Scientist: The target is a cysteine-rich secretory family protein from Anseongella ginsenosidimutans.

Target sequence: MEQQVVQLVNKYRRSKGLSPLRTDPAMQQEAERHSLNMARGRIPLSHNGFEGRIRNVREKTGVKGRSGENVAEGYKTAREVVDAWIRSPGHRKHMLGAFDLTGVGIVRSRNGNLYFTQLFIAVKYNSK

Starting nanobody sequence: QVQLQESGGGLVQPGGSLRLSCSASGSTSSIHNMGWYRQALGKQRELVANIRRYGRTYYIDSVKGRFTISRDNAKNMVYLQMNSLKPEDTAVYFCNAYPAILSTGNDSDQYWGQGTQVTVSS

Folding the sequences together gives this model.
């Protein structure tokens, strides 16, 4: 499902003439950790800890550009969550943003609900 | 467009209780999460409690067992029952609401009330 989200986001980007995002292992790890925290009820659906997640990615990759995060809860498929993000101007802005790297983490809670985190980062400062 | 209005704040002695209420009005059909944040003088706003449309709750450790969040989806209301209040609970309490999706750098999908003062003092 995580790869399906990246594939659908990249399909959408291609339809707008944009380059595909590349999955980064450190970003995927941070996205999965955040989704786990939300799924376990340690935090609600939120961006809590976003600055720390990005700092950890930067330390591991050396990448310093701008960043963003999309989160969701309760969707059942990759198509459903990506369609919901496309319909939201703020989430769509990240999907079509001047980023280069991404990571997706999806964790199921005990009650069967899915939690989604997608991180975005640009390789260089001030990239479009 | 969602507007949030808090009520129920006030002055109370240590060990006392207050019940905060928050009503949501406007385009409320997309609201999935509601909750309470607080901001003490000179501190950053912090989450206190959160509740999903269908009952899942979250509390920070310092209020577990003392505070109870609940909601009435039909009335678009959220409540915070605050028991065994301590001076450390003194803050402005803000109602918060948002849908099942959030993005960084986009405050338009997240809504805030104006805040209600809670003061716990002898």
């Amino acid at each position: 499902m995580e790869q399906q989200v990246v594939q659908l986001v990249n399909k959408y980007r291609r339809s707008k003439g944009l380059s595909p995002l590349r999955t980064d292992p450190a970003m995927q790890q941070e996205a999965e950790r955040h989704s786990l925290n939300m799924a376990r009820g340690r935090i609600p659906l939120s961006h809590n800890g976003f600055e720390g997640r990005i700092r950890n990615v930067r330390e591991k990759t050396g990448v310093k550009g701008r960043s963003g995060e999309n989160v969701a809860e309760g969707y059942k498929t990759a198509r459903e969550v990506v369609d919901a993000w496309i319909r939201s101007p703020g989430h769509r802005k990240h999907m079509l943003g001047a980023f280069d790297l991404t990571g997706v983490g999806i964790v199921r809670s005990r009650n069967g609900n899915l939690y989604f985190t997608q991180l975005f980062i640009a390789v260089k400062y001030n990239s479009k | 467009q969602v507007q949030l209005q808090e009520s129920g704040g006030g002055l109370v002695q240590p060990g006392g209780s207050l019940r905060l209420s928050c009503s949501a009005s406007g385009s409320t059909s997309s609201i999935h999460n509601m909750g309470w944040y607080r901001q003490a003088l000179g501190k950053q706003r912090e989450l206190v409690a959160n509740i999903r449309r269908y009952g899942r709750t979250y509390y920070i450790d310092s209020v577990k067992g003392r505070f109870t969040i609940s909601r009435d989806n039909a009335k678009n209301m959220v409540y915070l029952q605050m028991n065994s209040l301590k001076p450390e609970d003194t803050a402005v309490y803000f109602c918060n609401a948002y849908p099942a999706i959030l993005s960084t750098g986009n405050d338009s999908d997240q809504y805030w009330g104006q805040g209600t003062q809670v003061t716990v003092s002898s």

Colleague: All structures and binding outcomes here are in silico predictions, not measurements.

Scientist: Numbering sequentially along each chain, the first trial is L102G, in the nanobody's CDR3. What happens?

Colleague: Computed binding goes down sharply. L102 rests against the target's L45 and H47, while its backbone hydrogen-bonds to V71 and H91. With glycine, the model cannot place the binder reliably. Losing the side chain and loosening the backbone probably both hurt.

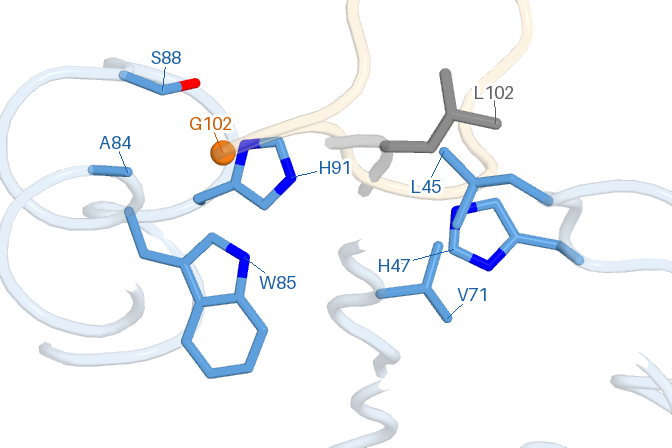
L102G laid onto the earlier design's pose near target L45, H47, V71 and H91, with the old side chain gray, the new one orange and target residues blue. Here and below, any dashes link polar atoms that lie close in one sampled model; the text follows the consensus of the predictions, so the two can differ.

Scientist: What about N50R/L102G, which adds a change in CDR2?

Colleague: Predicted binding is much weaker than for the starting design. N50 normally lies against the target's P44, but again no dependable binding mode emerges. L102G does that alone, so we learn only that arginine fails to rescue it.

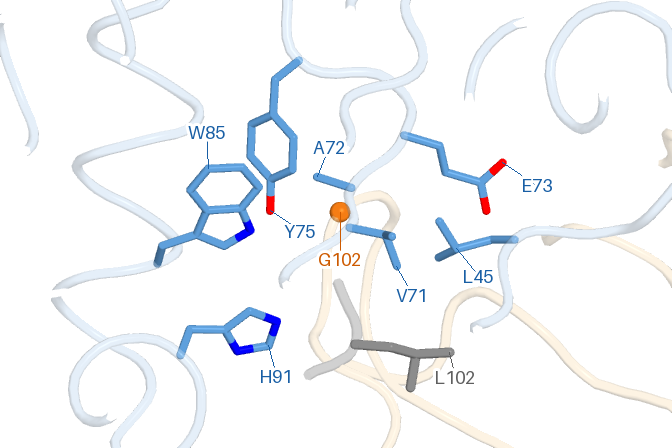
L102G laid onto the earlier design's pose, with target L45, V71, E73 and H91.

Scientist: And L102I?

Colleague: It is predicted to diminish binding greatly. Isoleucine keeps leucine's contacts, also touches the target's S46 and V71, and adds a backbone hydrogen bond to H47, so the contacts don't explain the loss. Perhaps branching next to the backbone fits this spot poorly.

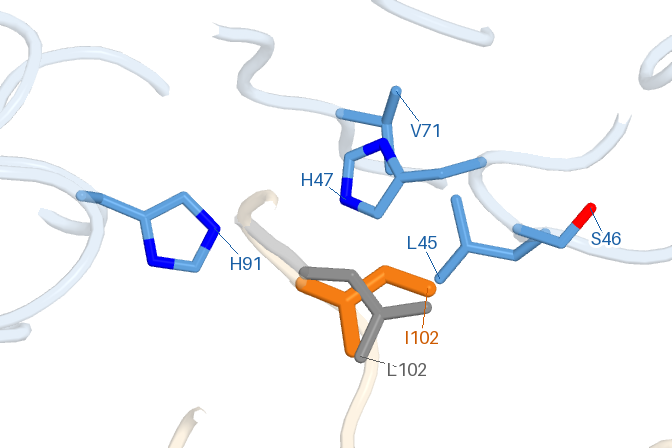
L102I with target L45, S46, H47, V71 and H91.

Scientist: How does A100Y, also in CDR3, fare?

Colleague: That variant is predicted to bind far more weakly. Like alanine, tyrosine sits against the target's E73 and pairs with its backbone, and it also reaches Y75. Meanwhile the binder's N33 loses its hydrogen bond to E73, and L102 shifts from target L45 to S46. The bulky ring may be displacing the loop.

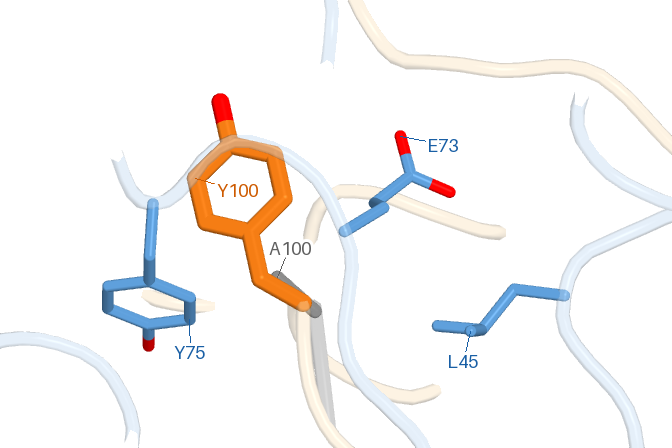
A100Y with target L45, E73 and Y75.

Scientist: What comes of I101M/N106H in the same loop?

Colleague: Computed binding is about the same, so the starting design stays. I101 nestles among the target's A72, Y75, W85 and H91, and methionine trades Y75 for A84. H106 touches target G90 as asparagine does. The binder's L102 leaves L45, and its S103 loses a backbone hydrogen bond to H91. This largely aromatic patch seems to accept another hydrophobic side chain.

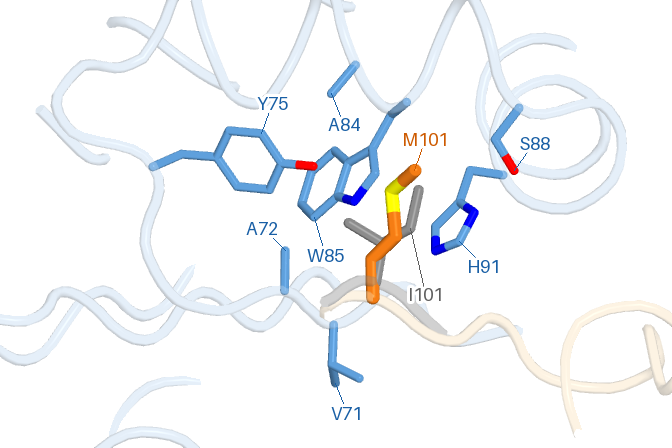
I101M with target A72, Y75, A84, W85 and H91.

Scientist: Further along CDR3, what does D109A do?

Colleague: Predicted binding is weaker. D109 hydrogen-bonds to S88 in a target loop, whereas alanine makes no lasting contact. That suggests a polar or acidic group is useful here.

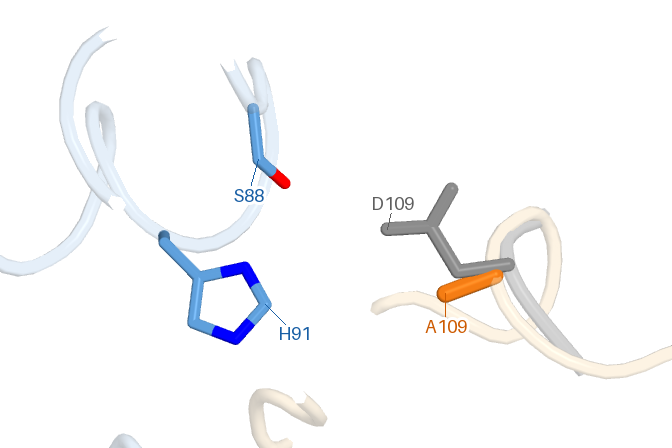
D109A with target S88 and H91.

Scientist: How about A100P/L102D?

Colleague: Computed binding goes down steeply, and the binder's placement becomes uncertain. Proline lacks the backbone NH that could serve in A100's pairing with target E73. Aspartate puts a charge where leucine meets target L45 and H47. Either could be responsible.

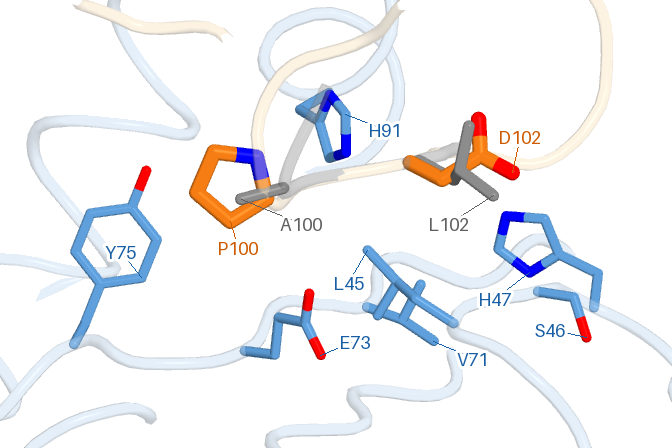
A100P/L102D with target L45, H47, V71, E73 and H91.

Scientist: What happens with I101N/T104K, both in CDR3?

Colleague: The pair is predicted to diminish binding. N101 hydrogen-bonds to the target's Y75 but no longer rests against it or W85. K104 keeps threonine's backbone bonds and its seat against target H47, F50 and E69, yet loses the side-chain hydrogen bonds to H94 and the E69 backbone. The binder's S103 gains bonds to N70 and G90, while its D109 lets go of S88. The new polar contacts apparently don't compensate, though the two changes can't be separated.

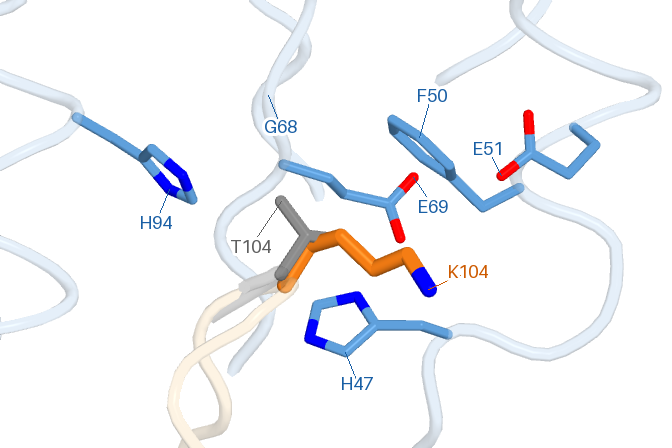
T104K with target H47, F50, E69 and H94.

Scientist: And Y98W/T104V, in that loop too?

Colleague: Predicted binding is far weaker, with no trustworthy arrangement of the complex. Y98 lies against the target's L45 and hydrogen-bonds to its backbone. Tryptophan is larger and lacks that hydroxyl, while valine mimics threonine's shape without its hydroxyl. Both remove a hydrogen-bonding group, so neither can be singled out.

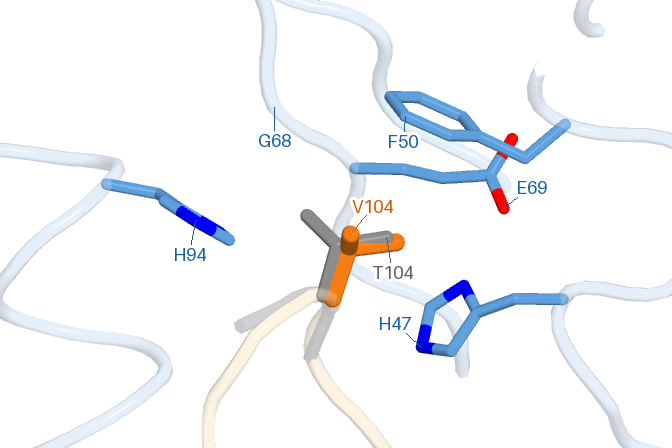
T104V with target H47, F50, E69 and H94.

Scientist: What about R52F/N106G, in CDR2 and CDR3?

Colleague: It is predicted to bind much more weakly. R52 forms a salt bridge with the target's E73 and a hydrogen bond to Y115. Phenylalanine can make neither and settles against P44 instead, while G106 loses the contact with target G90. Depriving E73 of a polar partner is a plausible cost, but the glycine may contribute.

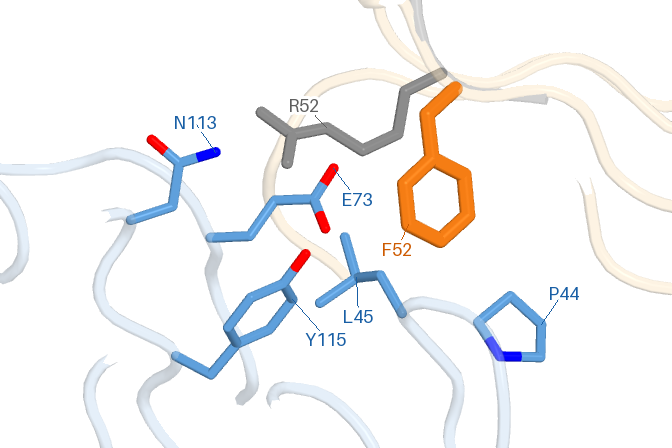
R52F with target P44, E73 and Y115.

Scientist: How do the conservative changes R56K/Y98F turn out?

Colleague: Computed binding goes down. In CDR2, R56 hydrogen-bonds to the backbone of A39 in a target helix, and the shorter lysine finds no stable partner. F98 still rests on target L45 but cannot bond to its backbone. The binder's L102 gains contact with V71, yet the lost hydrogen bonds, one or both, seem to matter more.

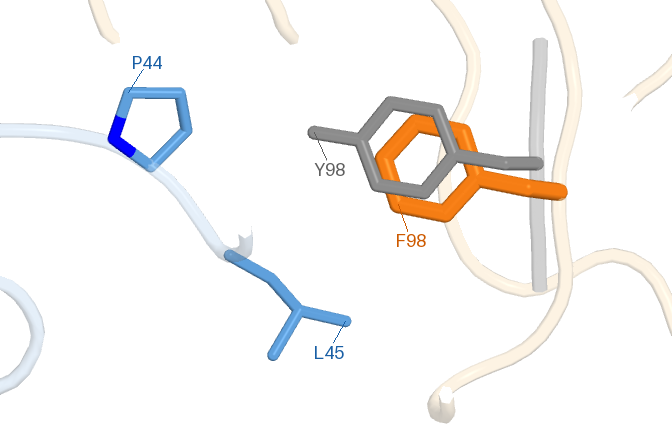
Y98F with target P44 and L45.

Scientist: And I101L/L102Q?

Colleague: Together they are predicted to diminish binding severely. L101 keeps the target's A72, Y75 and H91 but misses W85, and the binder's N33 loses its bond to E73. Q102 retains leucine's contacts and adds to them, much as isoleucine does. Position 102 may need leucine's particular shape and hydrophobicity, though I101L could share the blame.

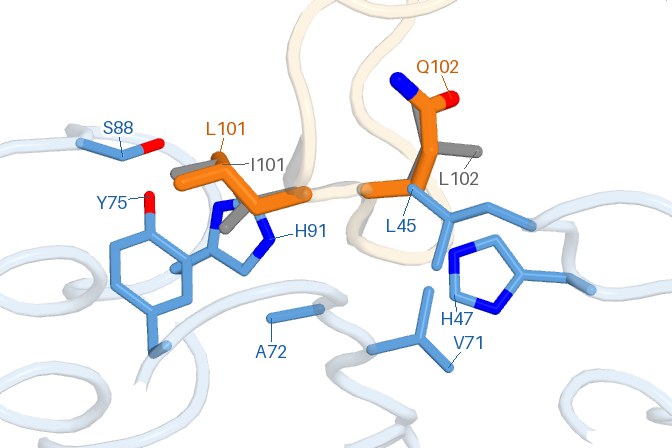
I101L/L102Q with target L45, H47, V71, A72, Y75 and H91.

Scientist: What does Y98D/L102P give?

Colleague: Much weaker predicted binding, and the model finds no convincing way to seat the binder. Aspartate removes the ring that lies on target L45. Proline restricts the backbone and removes its NH where L102 pairs with target V71. Both are plausible causes.

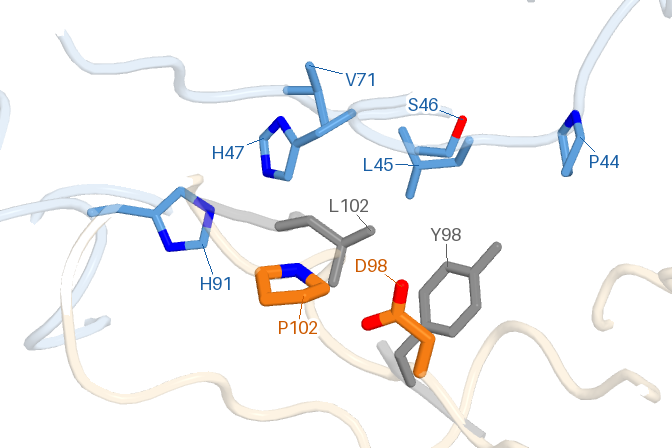
Y98D/L102P laid onto the earlier design's pose, with target L45, H47, V71 and H91.

Scientist: How does D107P/D109E, in CDR3, do?

Colleague: It is predicted to boost binding and becomes the best design so far. Position 107 has no persistent target contact before or after. E109 only grazes the target's S88, G90 and H91, without aspartate's hydrogen bond, and the binder's N106 leaves G90. The contacts don't account for the gain. Proline might stiffen the loop favorably, and glutamate keeps the charge that alanine removes, but neither is tested alone.

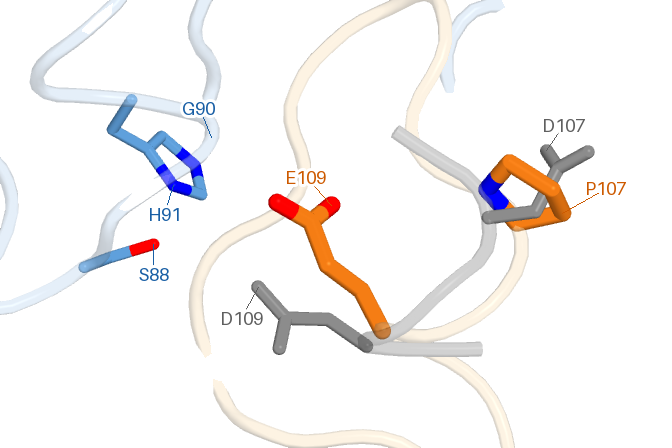
D107P/D109E with target S88, G90 and H91.

Scientist: With those changes carried forward, what does R52N do?

Colleague: Computed binding goes up against the best design so far, so this change is kept. Asparagine replaces the salt bridge to target E73 with a hydrogen bond and gives up Y115. The binder's R56 now bonds to Y115 and the backbone of M38, and its H32 bonds to E73. Its N33 loses E73 and its L102 leaves L45, so those contacts appear dispensable. A smaller residue that still partners E73, as phenylalanine cannot, may give R56 room to settle.

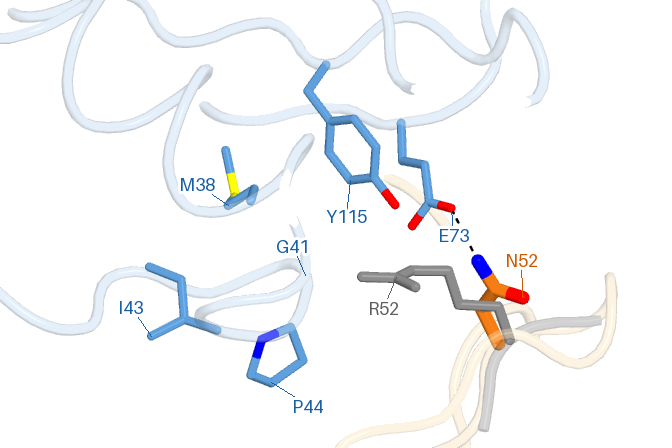
R52N with target M38, E73 and Y115.

Scientist: Which design is best overall?

Colleague: The one carrying R52N/D107P/D109E. Its predicted binding is much stronger than the starting design's, and its interface is modelled with confidence.

Final sequence: QVQLQESGGGLVQPGGSLRLSCSASGSTSSIHNMGWYRQALGKQRELVANINRYGRTYYIDSVKGRFTISRDNAKNMVYLQMNSLKPEDTAVYFCNAYPAILSTGNPSEQYWGQGTQVTVSS

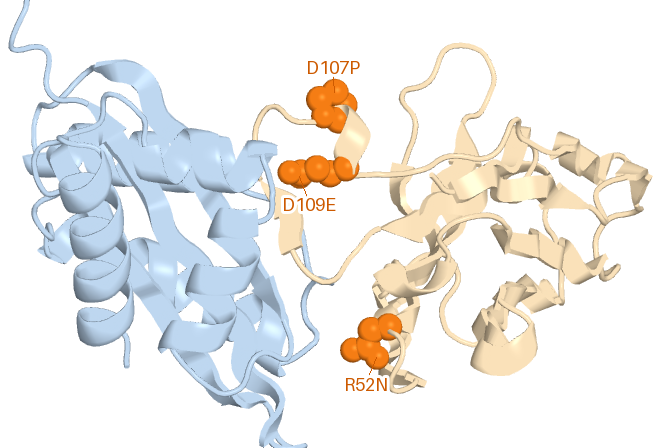
The whole final complex, with the target pale blue, the binder pale orange and side chains that differ from the start as orange spheres.

Scientist: So what does this target want from a binder?

Colleague: The predictions favor a CDR3 whose residues 100 to 104 hydrogen-bond through their backbone to the target's E69, V71 and E73 strand and to H47, H91 and H94. That means a small alanine at 100, isoleucine or perhaps methionine at 101 against W85, and leucine at 102, where even isoleucine fares badly. They also favor keeping S103 and the hydroxyls of T104 and Y98, although the evidence for those hydroxyls comes from paired changes.

In CDR2, they favor a short polar residue at 52, sharing target E73 with H32 of CDR1, and arginine at 56 reaching M38, A39 and Y115. The binder's L47, N50 and Y58 cover target P44. At the edge, proline at 107 with glutamate at 109 is favored as a pair.

The predictions argue against bulk at 100, replacing leucine at 102, alanine at 109, and probably proline in the backbone-paired stretch. Extra contacts alone are a poor guide, since several variants gain them and are still predicted to bind more weakly.